Client: The target is a DUF3768 domain-containing protein from Alphaproteobacteria: MTNDTAQRTEATRRLNEQARSNPGIACRANITIGFQSLSDADRIGALSQIIAFTDFTGENDPHGEQDFGAVYRLASGEWTQQRPQDDKQISETVFWKIDYYDNALEFGSDAPWDASKTTRVMTIMLASEY

The starting nanobody, numbered sequentially along its chain, is: QLQLQESGPGLVKPSETLSLTCTVSGGSIVNDYYAWSWIRQPPGKGLEWIGHIIVVGTTKYNPSLENRVTISVDTSKNQFSLKLSSVTAADTAVYYCARAPVSLVDEGDYDYRGQGTLVTVSS

Here is the predicted structure of the unmutated complex.
Amino acid sequence: MTNDTAQRTEATRRLNEQARSNPGIACRANITIGFQSLSDADRIGALSQIIAFTDFTGENDPHGEQDFGAVYRLASGEWTQQRPQDDKQISETVFWKIDYYDNALEFGSDAPWDASKTTRVMTIMLASEY
Amino acid sequence: QLQLQESGPGLVKPSETLSLTCTVSGGSIVNDYYAWSWIRQPPGKGLEWIGHIIVVGTTKYNPSLENRVTISVDTSKNQFSLKLSSVTAADTAVYYCARAPVSLVDEGDYDYRGQGTLVTVSS
Repeated sequence: MTNDTAQRTEATRRLNEQARSNPGIACRANITIGFQSLSDADRIGALSQIIAFTDFTGENDPHGEQDFGAVYRLASGEWTQQRPQDDKQISETVFWKIDYYDNALEFGSDAPWDASKTTRVMTIMLASEY
Repeated sequence: QLQLQESGPGLVKPSETLSLTCTVSGGSIVNDYYAWSWIRQPPGKGLEWIGHIIVVGTTKYNPSLENRVTISVDTSKNQFSLKLSSVTAADTAVYYCARAPVSLVDEGDYDYRGQGTLVTVSS
């Protein structure tokens, strides 16, 4: 990996962190029908975990862009970004994903590290919708 | 560490159903960050994506095949399967099962792939 490639990856990651931390402000938010059907408490709980998301590893984020993750509702009704070991404790799974478009929203961006050429769209959806 | 192994009949008669199973070892098939894919390579041609499944999400298929293909999961056996109905000679290919991170699955970037199994459609 060249220094230029590593710099572009880190710039992309920082822009994704800004977008995820400020949905609707630093990105266009795309909220699916399934996510909208959740209760107010569930939507707030999931969004809070998405905004504060830090659970990235080399395994789940192999390119280092930090553009995708899952958050979970426990049987208790509480939301977490850390997957419980026992699947029976999970009552709902929500995905968040950032996609890079050109500013006309017609094609994918050639330059995701360059905010002036890229519009970020973050989709928040039930895992069952993806 | 993680290994994928295709199994199933190597010879299928025309009009019948091709059925393959991928056994996953060294890791769990239940993983929210990965998609489990079937791909194939007909003789003398490039790789063709058949479809994938995200265990907690959805199943997606190549539109050219979607009316004939079913991908399913058996979490108790740590396996996922391919059924392709009404086969013809055009379905003769080396079939592979593969894993991709969900964030990369639309790009066809697989991090693990089986060795492949030749399925011949012939009378």

Consultant: Every structure and effect on binding here is computed, not measured in an experiment.

Client: Is the pair of binder edits V56T and E107R deleterious to binding?

Consultant: No, it is predicted to be neutral, so the start remains the reference. In CDR2, valine grazes target F95, A127 and S128, and threonine only A127. In CDR3, arginine brushes target E65 and Y100, where glutamate has no lasting partner. Binder T58 also loses its hold on target E129 and Y130. The edits' separate effects are unknown.

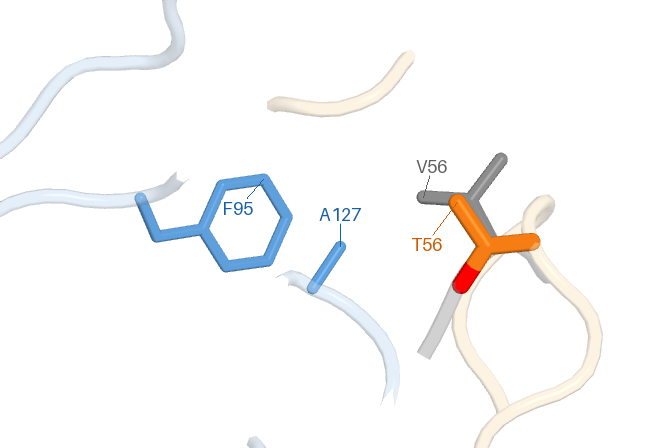
V56T beside target F95 and A127, with the old side chain gray, the new one orange and target residues blue. Throughout, dashed lines are the polar contacts of just the one model drawn; the text goes by what most predictions agree on, which may be fewer bonds.

Client: Does G57Q make this binder stickier?

Consultant: No, it is modelled as about equally sticky, and is not kept. This CDR2 glycine lightly touches target A127 and S128. The glutamine design cannot be placed reliably, so contacts do not explain the result.

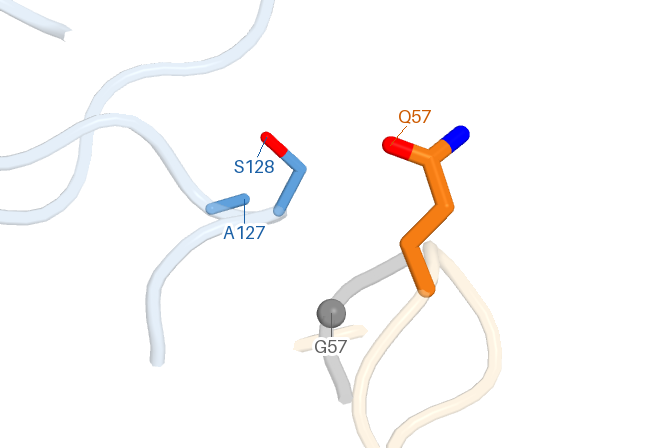
G57Q laid onto the reference's pose, near target A127 and S128.

Client: Would V56F be considered an affinity-maturing edit?

Consultant: No, it erodes predicted affinity. Valine just reaches target F95, A127 and S128, while the pose with phenylalanine is uncertain. Since the similarly sized threonine is tolerated in the earlier pair, the ring may be too bulky here.

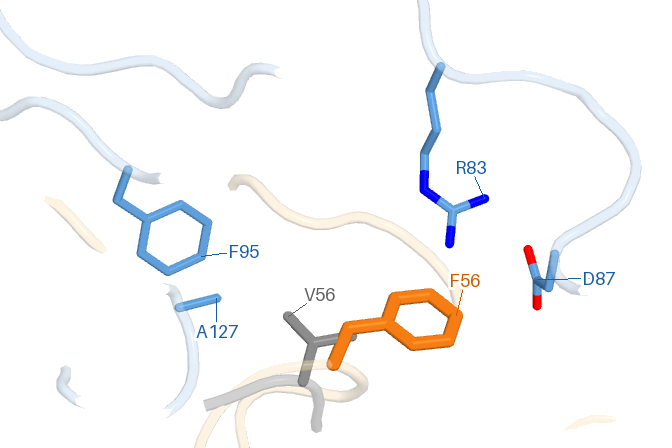
V56F with target R83, D87, F95 and A127.

Client: Does Y34R weaken the interaction?

Consultant: Yes, the computed interaction weakens. This CDR1 tyrosine hydrogen-bonds to the backbone of target E59, and the arginine design has no dependable pose. Arginine can donate hydrogen bonds too, but its flexible, charged chain may be a poor substitute for a hydroxyl held on a rigid ring.

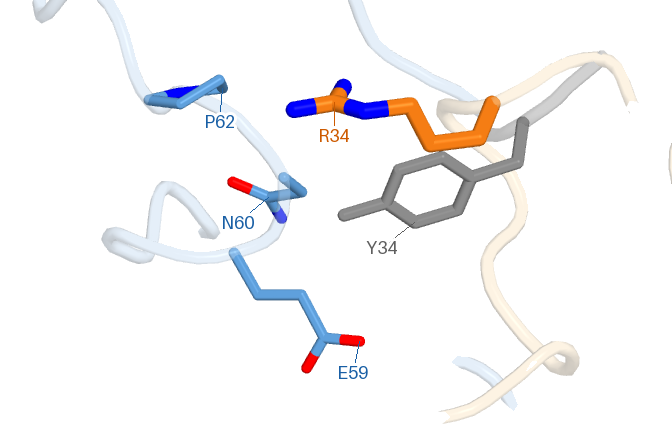
Y34R near target E59, N60 and P62.

Client: If the Y33L design were made, would it lose grip on the target?

Consultant: Yes, its grip is expected to loosen. Binder Y33, in CDR1, lies against target N60, F68, G69 and A70 and hydrogen-bonds to the A70 backbone. Leucine's placement is uncertain, but it has neither the flat ring nor the hydroxyl that seem to suit this strand.

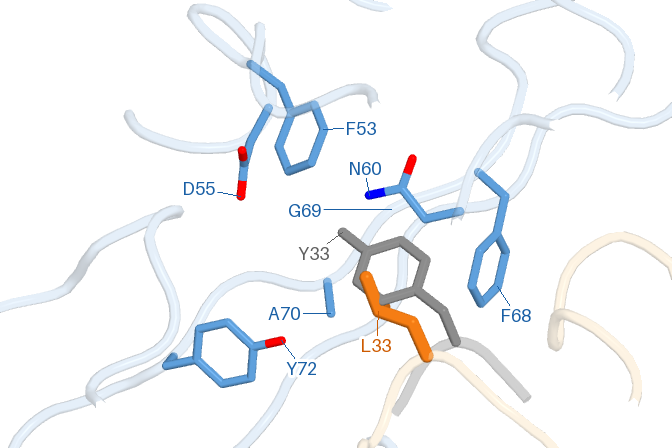
Y33L among target N60, F68, G69 and A70.

Client: Is N31L together with Y33N deleterious?

Consultant: Yes, it is predicted to be deleterious. In the reference, binder N31 skims target E59 while Y33 covers the patch around target F68. The edited design has no trustworthy pose. Losing the tyrosine is a plausible cause, but this pair does not separate the two CDR1 edits.

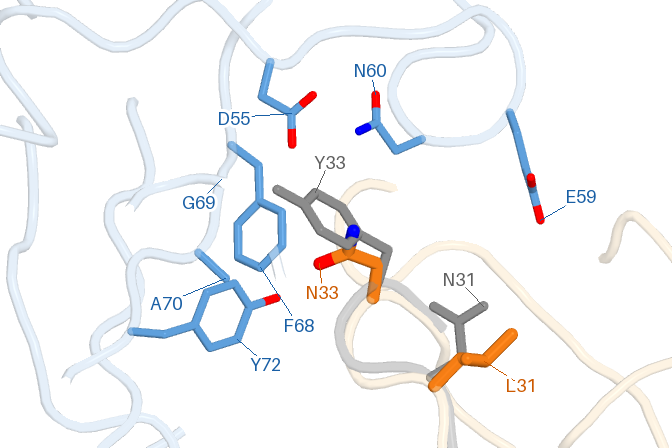
N31L and Y33N laid onto the reference's pose, near target E59, N60, F68 and A70.

Client: Does T58F make the binder stickier?

Consultant: Yes, it is modelled as stickier and becomes the reference. This CDR2 threonine rests against target E129 and Y130 and bonds to the Y130 backbone; phenylalanine instead lies on the target helix at A127 and S128. Binder V56 gains target I90, V102 gains target F95, and the S103 backbone bonds to target K97, while binder D32, I54 and L104 lose some packing. The benefit may reflect this wider resettling.

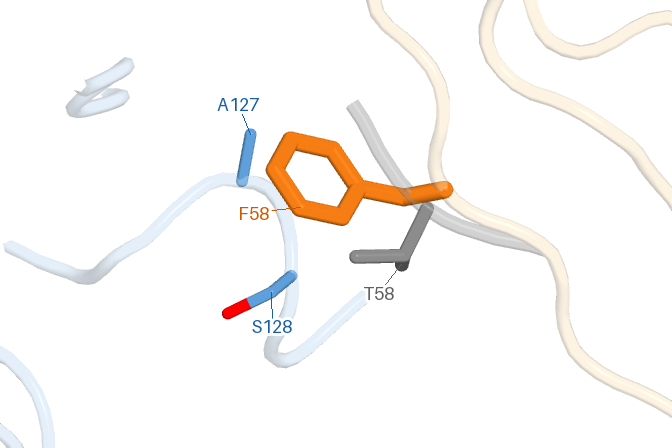
T58F near target A127 and S128, with the old binder laid onto the new pose.

Client: Would V30N count as affinity-maturing?

Consultant: No, it sharply erodes predicted affinity. This CDR1 valine only grazes target R83, and the asparagine design cannot be positioned with confidence. So light a contact does not explain so large a loss.

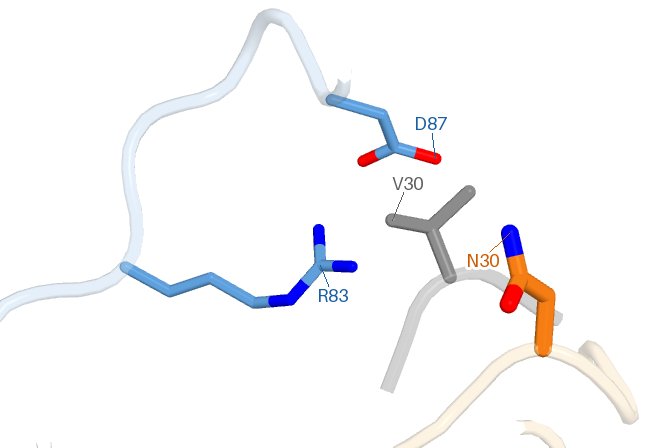
V30N beside target R83 and D87.

Client: Does V102Q weaken the interaction?

Consultant: Yes, it weakens the computed interaction. This CDR3 valine nestles among target F68, F95 and Y130. Glutamine adds a hydrogen bond from its backbone to Y130 but loses F95, and binder Y33, V56 and S103 also shed packing. A polar amide probably suits these aromatic rings less well than a hydrocarbon does.

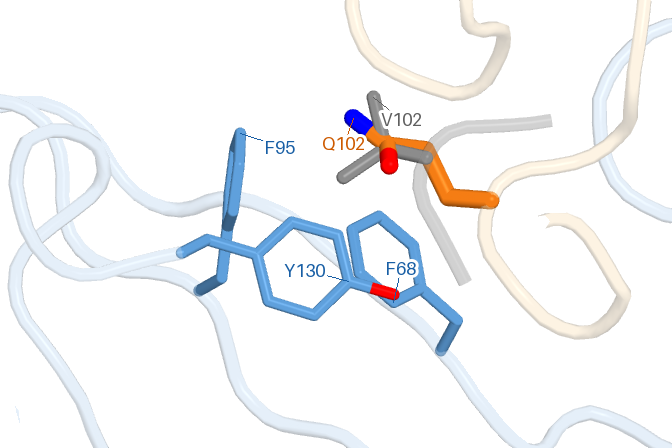
V102Q among target F68, F95 and Y130.

Client: Would a design with P101H and L104R lose grip?

Consultant: No, its predicted grip tightens greatly, and it becomes the reference. Neither old CDR3 residue holds the target steadily in the previous reference. Histidine hydrogen-bonds to the backbone of target N60 and sits against P62 and F68. Arginine lies along target H63, hydrogen-bonds to it and forms a salt bridge with E65. The backbone of binder V102 also bonds to target Y130, though S103 releases target K97 and V105 leaves target Y130. Both new side chains appear to complement this polar target loop, so neither gets sole credit.

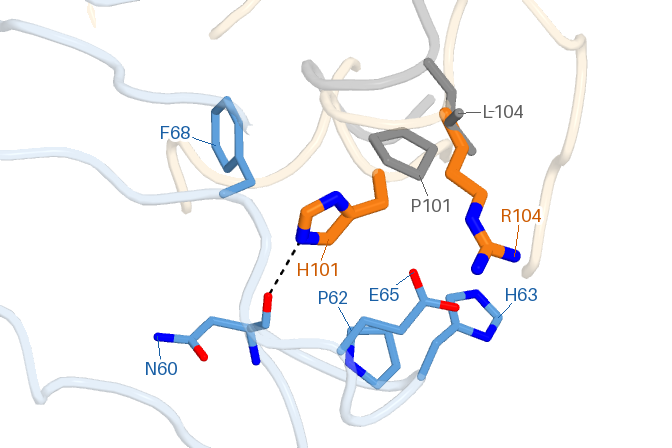
P101H and L104R with target N60, P62, H63, E65 and F68.

Client: Is Y34N deleterious to binding?

Consultant: Yes, it is predicted to be severely deleterious. Tyrosine's bond to the backbone of target E59 disappears, and asparagine, probably too short to reach, finds no steady partner. Binder N31 also loses its bond to E59. A new salt bridge from binder R104 to target D67 does not compensate.

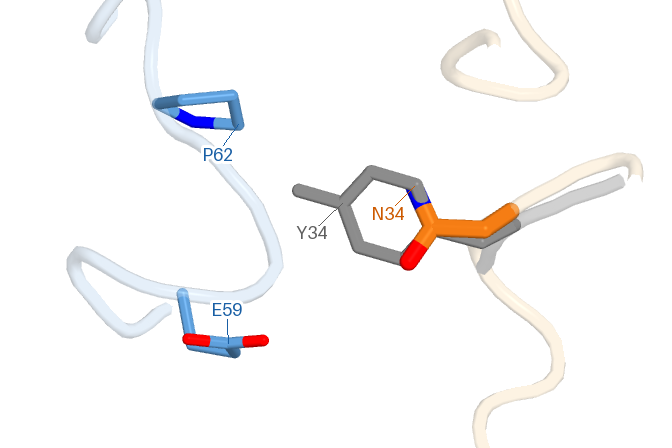
Y34N near target E59 and P62.

Client: Does V102L make the binder stickier?

Consultant: Yes, it is computed to be stickier, and is the new reference. Leucine keeps valine's contacts with target F68, F95 and Y130, including the bond from its own backbone to Y130. Binder V105 regains target Y130, while S103 leaves target F68. Leucine probably fills the aromatic pocket more fully, without glutamine's polarity.

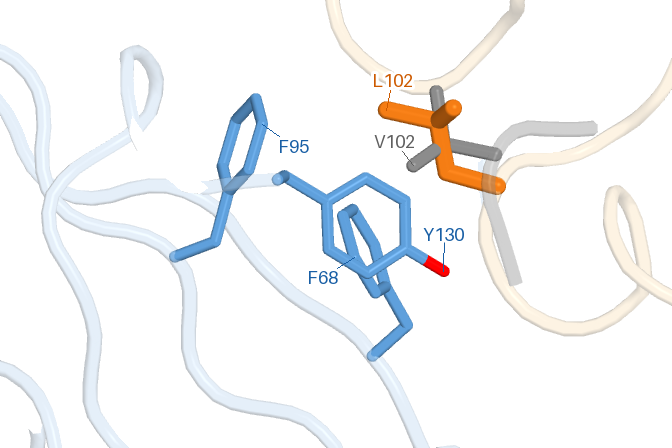
V102L among target F68, F95 and Y130.

Client: Would Y34L be an affinity-maturing edit?

Consultant: No, it erodes modelled affinity. Leucine cannot make tyrosine's bond to the target E59 backbone and has no lasting contact. Binder H101 and S103 gain packing on target N60 and F68 respectively, while binder V30 loses target R83. Alongside arginine and asparagine, this suggests the position needs both tyrosine's rigid reach and its hydroxyl.

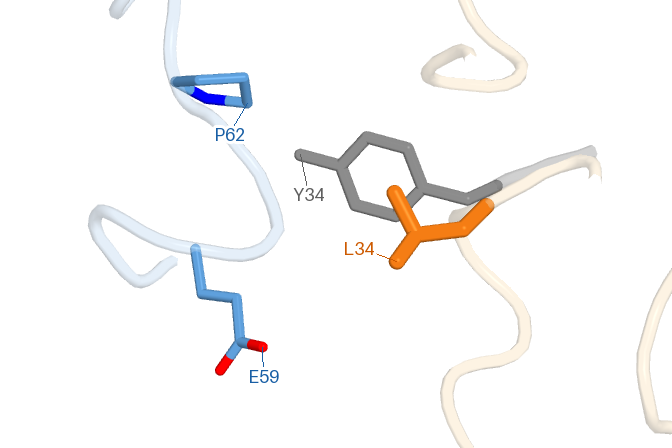
Y34L near target E59 and P62.

Client: Does Y33E weaken the interaction?

Consultant: Yes, the predicted interaction weakens greatly. Glutamate still meets target N60 and F68 but loses G69, A70 and the bond to the A70 backbone. Binder V30 also slips off target R83. Putting a negative charge against the target's F68 ring probably adds to the cost.

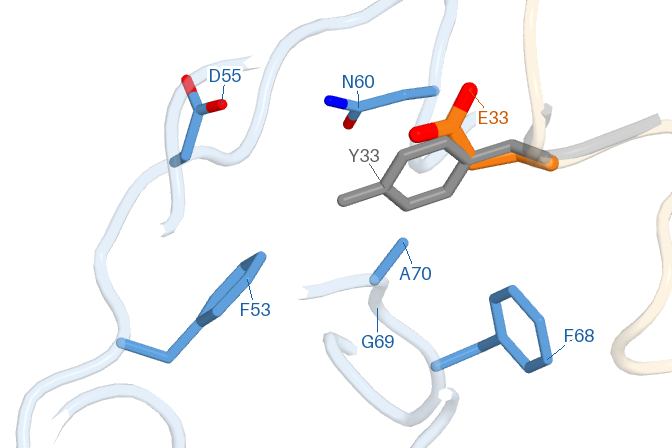
Y33E with target N60, F68, G69 and A70.

Client: With Y33N alone, would the binder lose grip?

Consultant: Yes, its grip is expected to loosen. Asparagine likewise retains target N60 and F68 but gives up G69, A70 and the hydrogen bond, although binder V56 picks up target I90. The milder loss than with glutamate fits the idea that removing tyrosine hurts and adding negative charge hurts further.

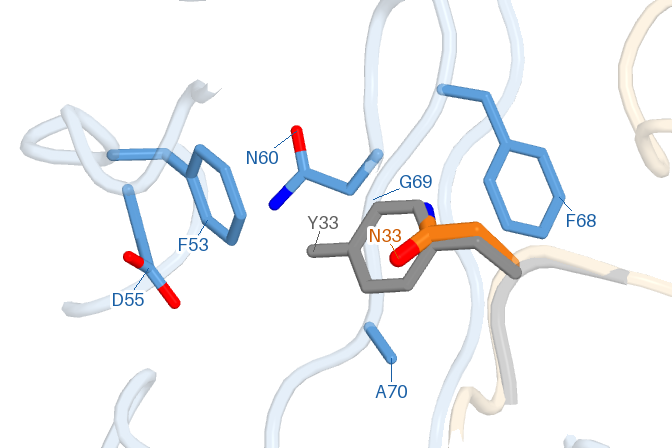
Y33N with target N60, F68, G69 and A70.

Client: Are D32W and H101W together deleterious?

Consultant: Yes, strongly so in the prediction. Binder D32, in CDR1, hydrogen-bonds to target Y72 and forms a salt bridge with R83, while binder H101 engages target N60, P62 and F68. No reliable pose emerges with the tryptophans. Lost charge pairing or crowding could be responsible, and neither edit can be singled out.

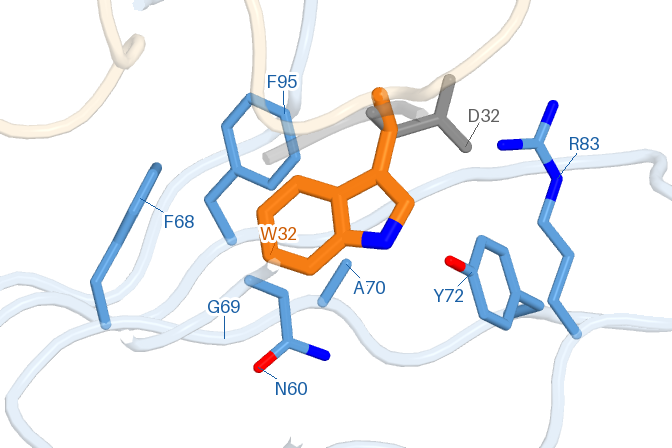
D32W with target residues including F68, Y72 and R83.

Client: Does F58T make the binder stickier?

Consultant: Yes, it is modelled as stickier and becomes the reference. Phenylalanine's packing on target A127 and S128 gives way to threonine lying against target Y130, bonding to that residue's backbone through both its side chain and its own backbone. Binder I54 shifts from target F95 to Y130, while V30 loses target R83 and V105 loses target Y130. This reverses an earlier favorable edit, so the preference here may depend on the CDR3 edits made in between.

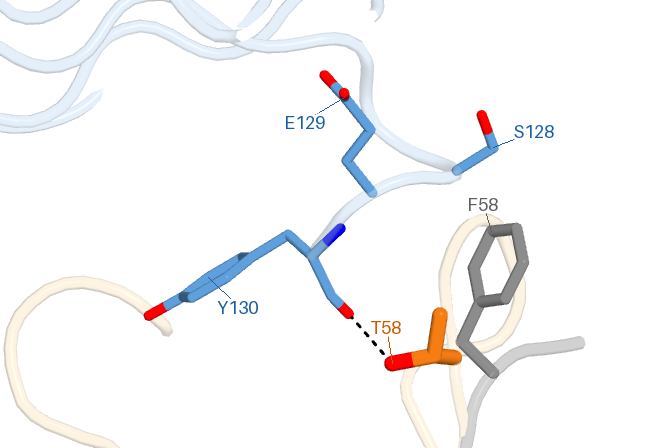
F58T near target S128, E129 and Y130, with the old binder laid onto the new pose.

Client: Would G57Y be considered affinity-maturing?

Consultant: No, predicted affinity stays flat, and the reference stands. Glycine skims target A127, S128 and Y130; tyrosine rests on T93, F95 and A127 and hydrogen-bonds to T93. Binder K60 and V105 gain contact with target Y130, but binder T58 loses its bonds to that residue while gaining target S128. The gains and losses may cancel.

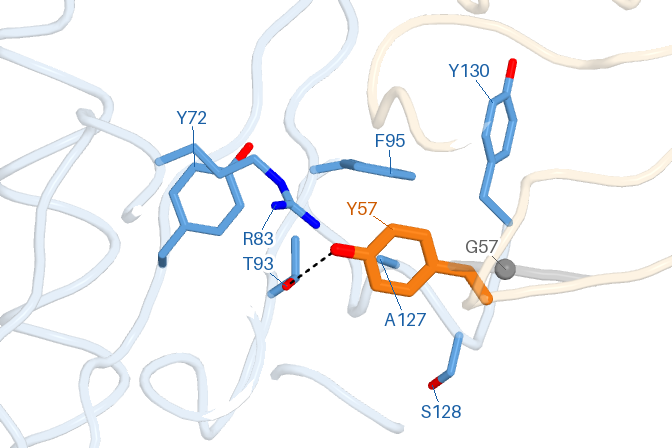
G57Y with target T93, F95, A127, S128 and Y130.

Client: Which design is best overall?

Consultant: The one carrying P101H, V102L and L104R, with threonine back at position 58. Its predicted binding is far better than the start's, and its interface is modelled with confidence. Its sequence is: QLQLQESGPGLVKPSETLSLTCTVSGGSIVNDYYAWSWIRQPPGKGLEWIGHIIVVGTTKYNPSLENRVTISVDTSKNQFSLKLSSVTAADTAVYYCARAHLSRVDEGDYDYRGQGTLVTVSS

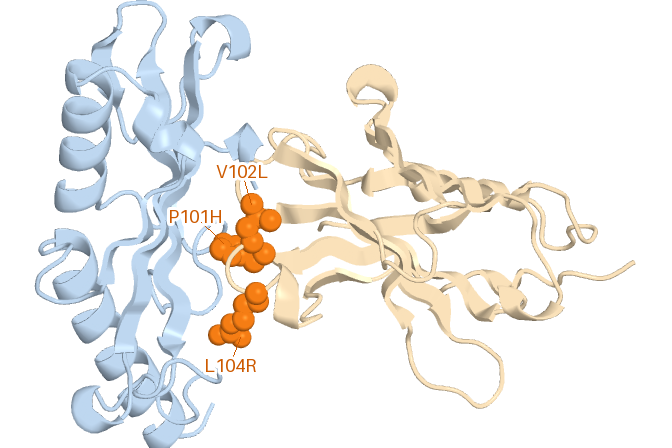
The final complex, with the target pale blue, the binder pale orange, and P101H, V102L and L104R as orange spheres.

Client: What does this target want from a binder?

Consultant: In CDR1, the predictions favor tyrosine at 33, covering the target strand from F68 to A70, and tyrosine at 34, reaching the backbone of target E59. Every replacement tried at either position fares worse. They also favor valine over asparagine at 30, and the best design retains an acidic D32 facing target Y72 and R83.

In CDR3, they favor a hydrophobic leucine at 102 among target F68, F95 and Y130. Beside it, they favor histidine at 101 and arginine at 104 as a pair, offering a hydrogen bond to target N60 and a positive charge to target E65. With that CDR3, threonine at 58 is preferred to phenylalanine and bonds to the backbone of target Y130.

The predictions argue against polar glutamine at 102, bulky phenylalanine at 56 and paired tryptophans at 32 and 101. Larger side chains at 57 bring no computed gain, so judge any new contact alongside those it displaces.